Our target was an ABM domain-containing protein. The site on it was mostly helical, with loop and strand residues alongside, and the binder was an antibody Fv.

Target sequence: MPFVQVVEYQTDRPDEVRRLSEEWTRDHPSPGPARVTLAEDRDKPGHFVMVAEFDSYEQAMAHSGRPETGAYAEQVRRLASGEPRYVNLEVAHQLA

Starting Fv: VH: QITLKESGPTLVKPTQTLTLTCTFSGFSLRNIAVFVSWIRQPPGKALEWLASIAINDGKLYNPSLKSRLTVTKDTSKNQVVLTMTNMDPVDTATYYCARMYALAFDYWGQGTLVTVSS VL: DIQMTQSPSSLSTSVGDRVTITCRASQDINSYLAWYQQKPGKAPKLLIYDASTLQSGVASRFSGSGSGTDFTFTISSLQPEDVATYFCQQALVASSTFGQGTKLEIK

The structures and binding outcomes we will go through were all computed, and none was measured. Numbering ran sequentially along each chain, with binder residues marked heavy or light. Each mutant was made from, and compared with, the best design so far, which we will call the parent.

## Mutant 1: heavy A102

With heavy A102→Y, the modelled interaction got weaker. The alanine, in CDR-H3, had rested against target P67 and shared a backbone hydrogen bond with target G65. The mutant could not be placed reliably, but so close an approach probably left little room for a ring.

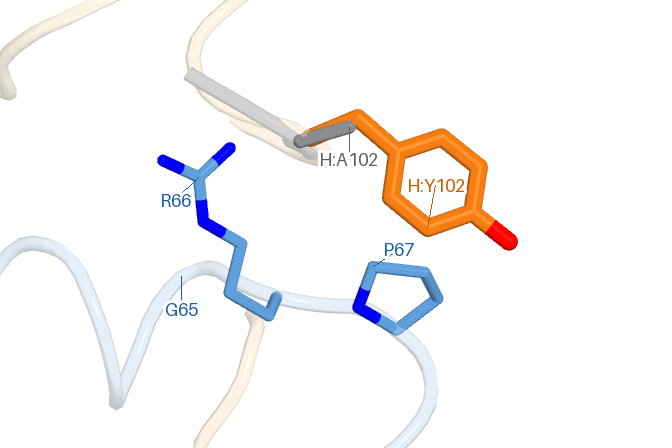
Heavy A102→Y is shown with the old side chain gray, the new one orange, and target G65, R66 and P67 blue. The close-ups each come from a single predicted structure, whose polar contacts are dashed; the text goes by what most predictions agree on, which may be fewer bonds.

## Mutant 2: heavy L103

Next door, heavy L103→Q made the modelled interaction much weaker. Leucine had lain across target A62, G65 and R66, whereas glutamine gave no trustworthy arrangement. Presumably this patch favored a hydrophobic side chain over an amide needing hydrogen-bond partners.

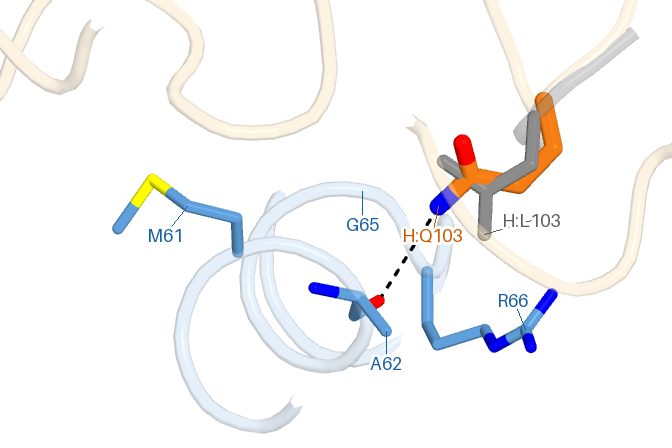
Heavy L103→Q is shown with target M61, A62, G65 and R66.

## Mutant 3: light L92

Light L92→D also weakened the modelled interaction greatly. The leucine's backbone, in CDR-L3, had hydrogen-bonded to target R66, and the mutant's placement was uncertain. An acid near arginine might sound attractive, but that bond had not involved the side chain, and nearby target E58 may have repelled the new charge.

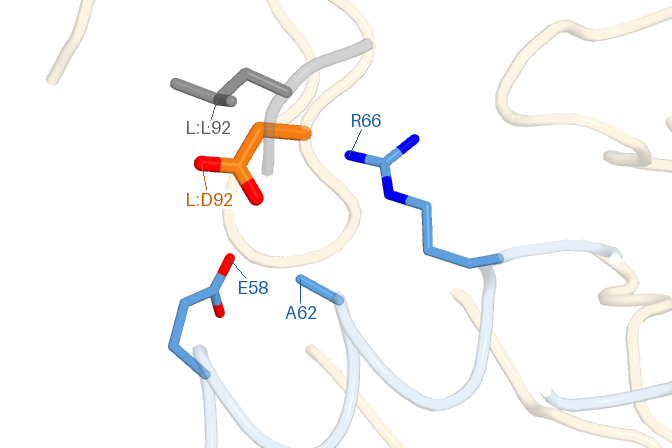
Light L92→D is overlaid on the parent's pose, with target E58, A62 and R66.

## Mutant 4: light Y32 and A91

The modelled interaction became much weaker with light Y32→L + light A91→V. Both original residues had held target R66, the tyrosine by packing and the alanine through a backbone hydrogen bond. No dependable complex emerged. The arginine's surroundings were probably disturbed, though neither replacement could be singled out.

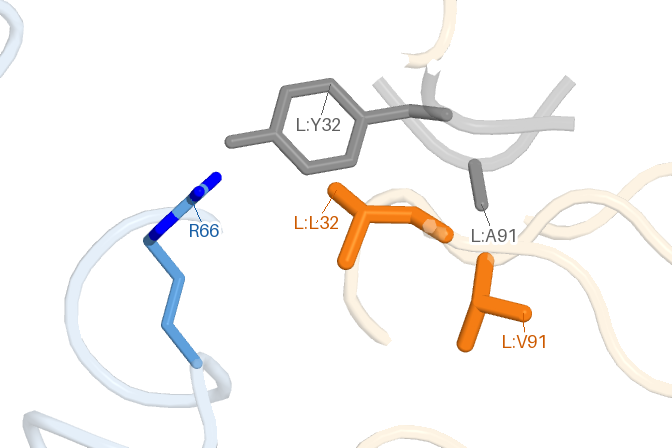
Light Y32→L + light A91→V are shown with target R66.

## Mutant 5: heavy A33

Heavy A33→V gave a weaker modelled interaction. This CDR-H1 alanine had sat against target G65, and with valine the binding geometry was unresolved. A glycine surface is essentially bare backbone, so a branched side chain may have held the loop too far away.

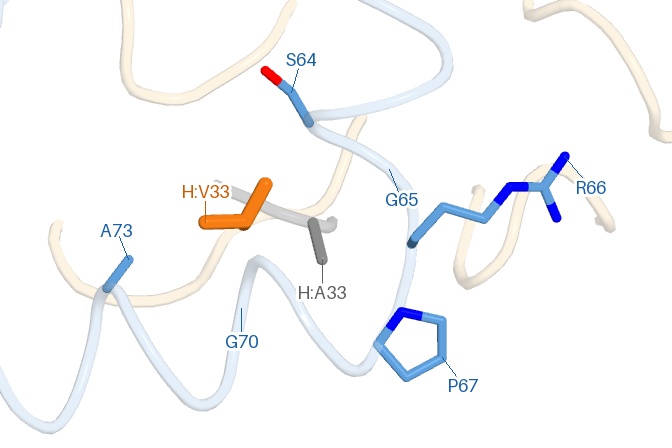
Heavy A33→V is shown with target S64 through P67, G70 and A73.

## Mutant 6: heavy R30

After heavy R30→W, the modelled interaction was about the same. The CDR-H1 arginine had been close to another positive charge, target R77, while tryptophan lay against target R77 and E83. Trading repulsion for packing looked helpful, and the contacts did not explain the lack of benefit.

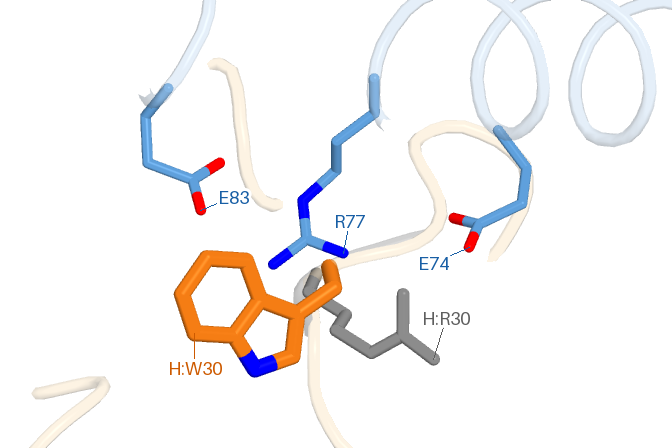
Heavy R30→W is shown with target E74, R77 and E83.

## Mutant 7: heavy G58

Heavy G58→L weakened the modelled interaction. The CDR-H2 glycine had only grazed target Y57, M61 and N88. Leucine pressed against target F3, Y57 and M61, and heavy I32 and F35 gained contacts too. Those gains may have been outweighed by strain, since glycine allows backbone shapes that other residues resist.

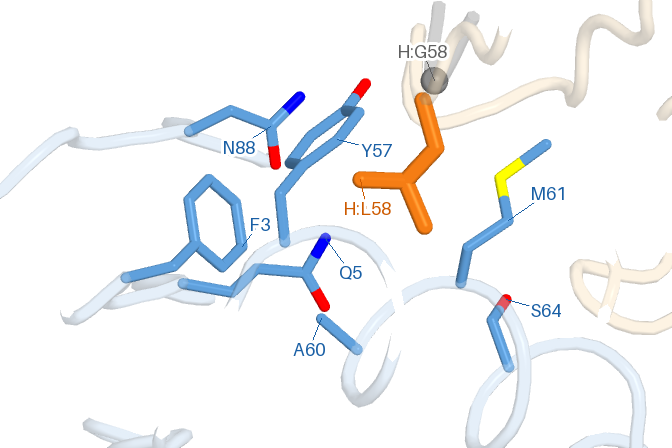
Heavy G58→L is shown among target residues including F3, Y57, M61 and N88.

## Mutant 8: heavy I55

With heavy I55→F, the modelled interaction got stronger. Isoleucine, in CDR-H2, had made no lasting contact, but phenylalanine reached target Y86. Pairing aromatic side chains plausibly paid for the packing lost between heavy A33 and target G65, and between heavy L103 and target R66. Heavy F35 also picked up target G65. This mutant replaced the starting Fv as the parent.

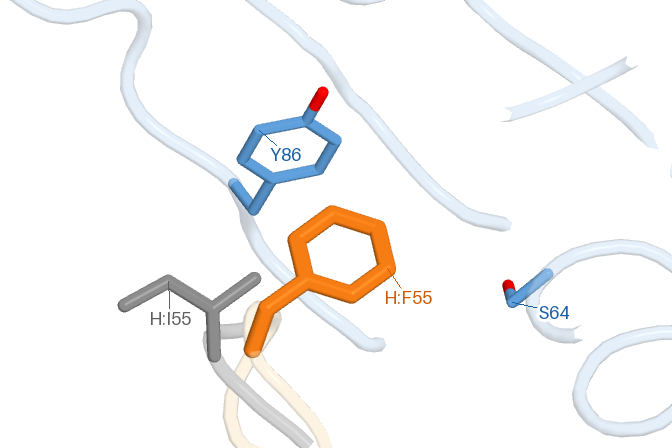
Heavy I55→F is shown with target S64 and Y86.

## Mutant 9: heavy Y101

Heavy Y101→P left the modelled interaction weaker. The CDR-H3 tyrosine had leaned on target P67, whereas proline merely brushed target G65. Other contacts formed, but light S95 lost a hydrogen bond to target E58. Aromatic rings sit well against proline, so uncovering target P67 was a likely cost.

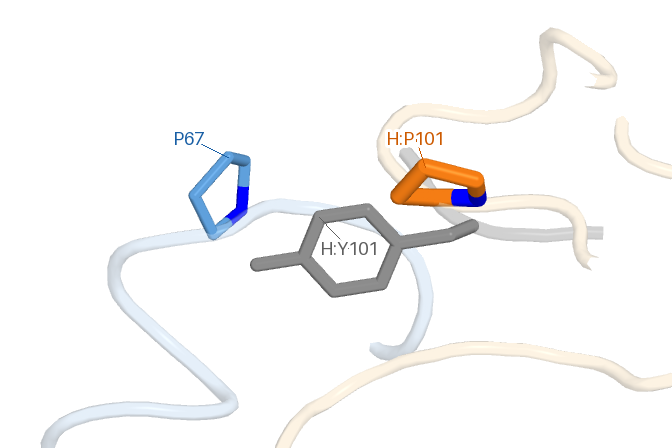
Heavy Y101→P is shown with target P67.

## Mutant 10: heavy A33

Heavy A33→G strengthened the modelled interaction. In this parent, alanine had only skimmed target S64, G65, R66 and G70, and glycine still skimmed the first two. The gains came elsewhere: heavy I32 met target E74, heavy F55 met target S64, and heavy L103 exchanged target G65 for R66. Together with the valine result, this suggested that less bulk let the neighbors settle. The glycine was carried forward.

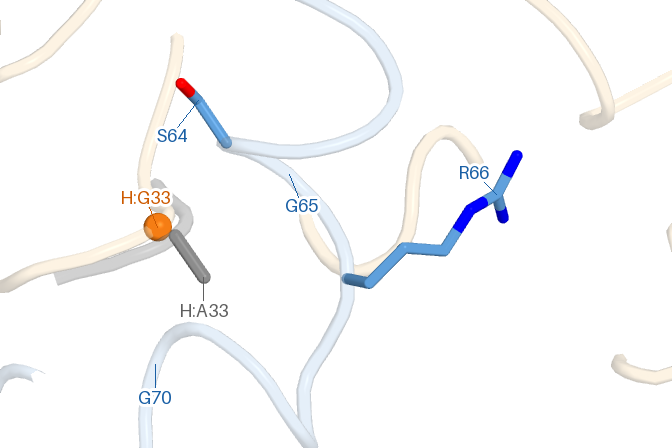
Heavy A33→G is shown with target S64, G65, R66 and G70.

## Mutant 11: heavy A54 and A102

The modelled interaction grew stronger with heavy A54→N + heavy A102→G. Heavy A54 had lacked a steady partner, and asparagine lightly touched target M61 and S64. Heavy G102 kept the backbone bond to target G65 but gave up alanine's contact with target P67.

Elsewhere, heavy R30 formed a salt bridge with target E83, heavy F35 shifted from target G65 to M61, and heavy I32 and F55 lost some packing. The loops seemed to have reseated, though neither replacement could take sole credit. Both entered the parent.

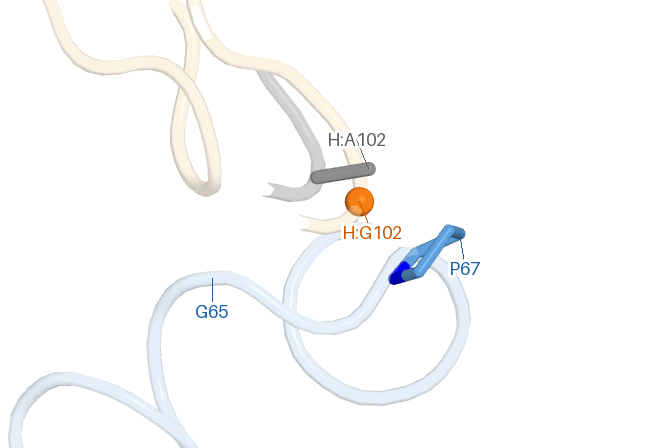
Heavy A102→G is shown with target G65 and P67.

## Mutant 12: light S31

Light S31→N left the modelled interaction essentially unchanged and was not kept. Neither residue made a persistent target contact from this CDR-L1 position, so there was probably little to gain or lose.

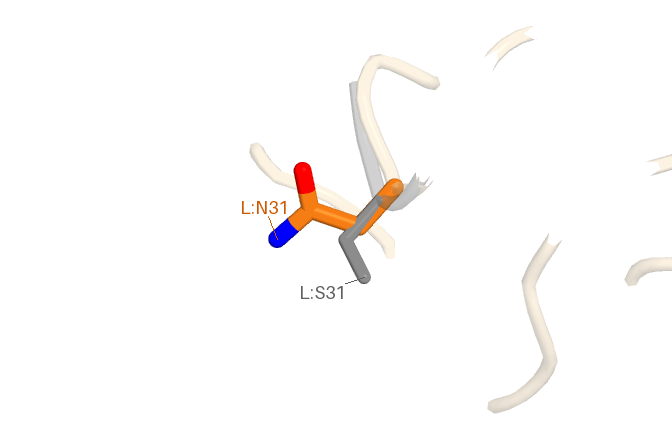
Light S31→N is shown with no target residue near enough to draw.

## Mutant 13: heavy R30

The modelled interaction held roughly steady with heavy R30→H. Histidine kept the backbone hydrogen bond to target R77 and replaced the charge repulsion there with packing and further hydrogen bonding. It also lost the salt bridge to target E83, so the effects may have cancelled. Arginine stayed.

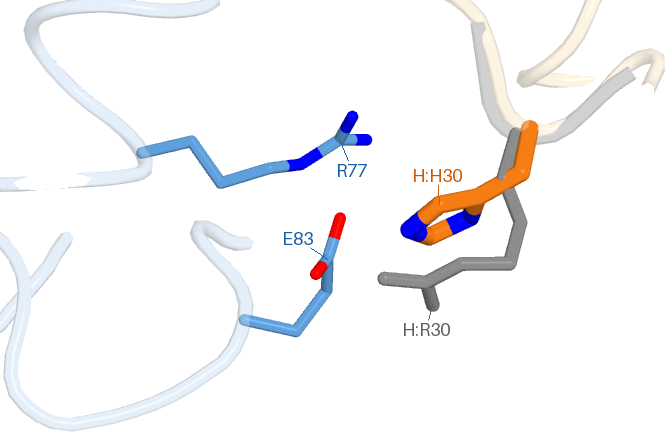
Heavy R30→H is shown with target R77 and E83.

## Mutant 14: heavy G58

Heavy G58→H made the modelled interaction much weaker. Where glycine had scarcely met target Y57 and M61, histidine lay against both and hydrogen-bonded to target N88. Meanwhile, heavy N56 lost its hold on target Y86. As with leucine, filling this space seemed to cost more than it returned.

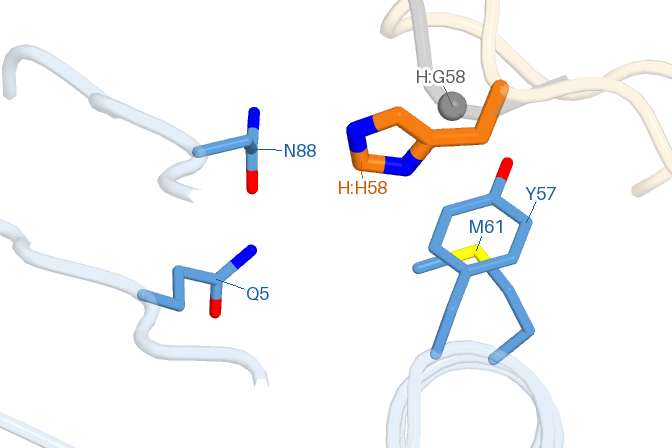
Heavy G58→H is shown with target Q5, Y57, M61 and N88.

## Mutant 15: heavy R30 and G58

Heavy R30→Y + heavy G58→L produced a much weaker modelled interaction. The arginine had engaged target R77 and E83, and the glycine had brushed target Y57 and M61, but the mutant could not be positioned with confidence. Leucine was the natural suspect, having hurt an earlier parent, although tyrosine was never tried alone.

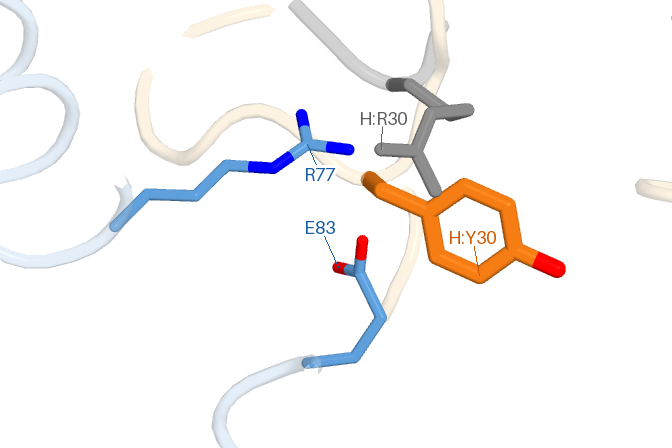
Heavy R30→Y is shown with target R77 and E83.

## Mutant 16: heavy Y101

With heavy Y101→L, the modelled interaction weakened. Like proline, leucine gave up tyrosine's packing against target P67 and only grazed target G65. The salt bridge from heavy R30 to target E83 also disappeared. Hydrophobicity alone apparently could not substitute for the ring's shape and reach.

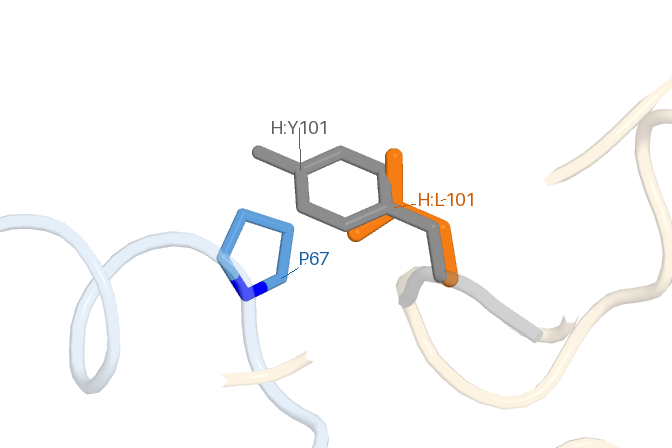
Heavy Y101→L is shown with target P67.

## Mutant 17: heavy N56 and light Y32

Heavy N56→H + light Y32→K weakened the modelled interaction sharply. Histidine kept asparagine's contact with target Y86 and added a backbone hydrogen bond to target N88, but heavy F55 came away from target Y86. Lysine put a positive charge beside target R66, where tyrosine had offered a ring. Either disturbance, or both, could have been responsible.

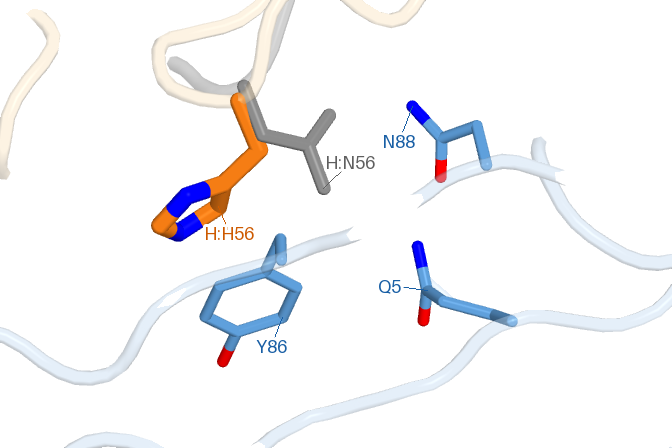
Heavy N56→H is shown with target Q5, Y86 and N88.

## What this target wanted

The best design was mutant 11, carrying heavy A33→G + A54→N + I55→F + A102→G. Its modelled interaction was much stronger than that of the starting Fv, and its interface was confidently predicted.

Final Fv: VH: QITLKESGPTLVKPTQTLTLTCTFSGFSLRNIGVFVSWIRQPPGKALEWLASINFNDGKLYNPSLKSRLTVTKDTSKNQVVLTMTNMDPVDTATYYCARMYGLAFDYWGQGTLVTVSS VL: DIQMTQSPSSLSTSVGDRVTITCRASQDINSYLAWYQQKPGKAPKLLIYDASTLQSGVASRFSGSGSGTDFTFTISSLQPEDVATYFCQQALVASSTFGQGTKLEIK

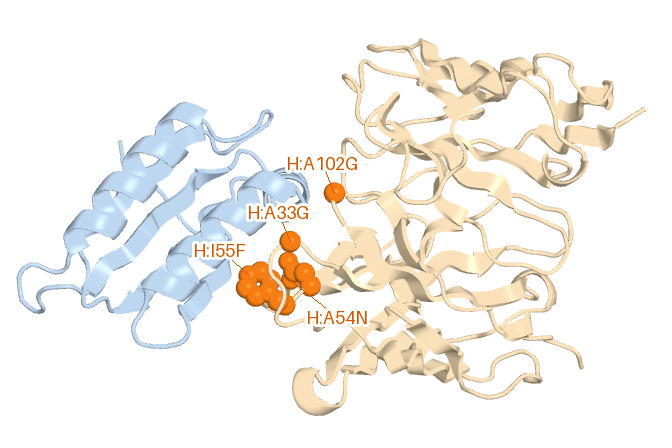
The whole final complex is shown with the target pale blue, the binder pale orange, and side chains that differ from the start as orange spheres.

So what did the predictions favor? Around target G65 through P67, they favored aromatic rings at heavy 101 and light 32, a hydrophobic leucine at heavy 103, and backbone hydrogen bonds from heavy G102, light A91 and light L92. Target Y86 suited an aromatic partner at heavy 55. Heavy I32, F35 and L60 supplied further hydrophobic packing, and light S95 hydrogen-bonded to target E58, though these were never varied.

The predictions also favored staying small, with glycine at heavy 33 and 58, and glycine or alanine at heavy 102, where glycine was tried only alongside heavy N54. Heavy 30 and light 31 tolerated some change. The things to avoid were bulk at the small positions, a polar side chain at heavy 103, an acid at light 92 and, probably, a positive charge facing target R66.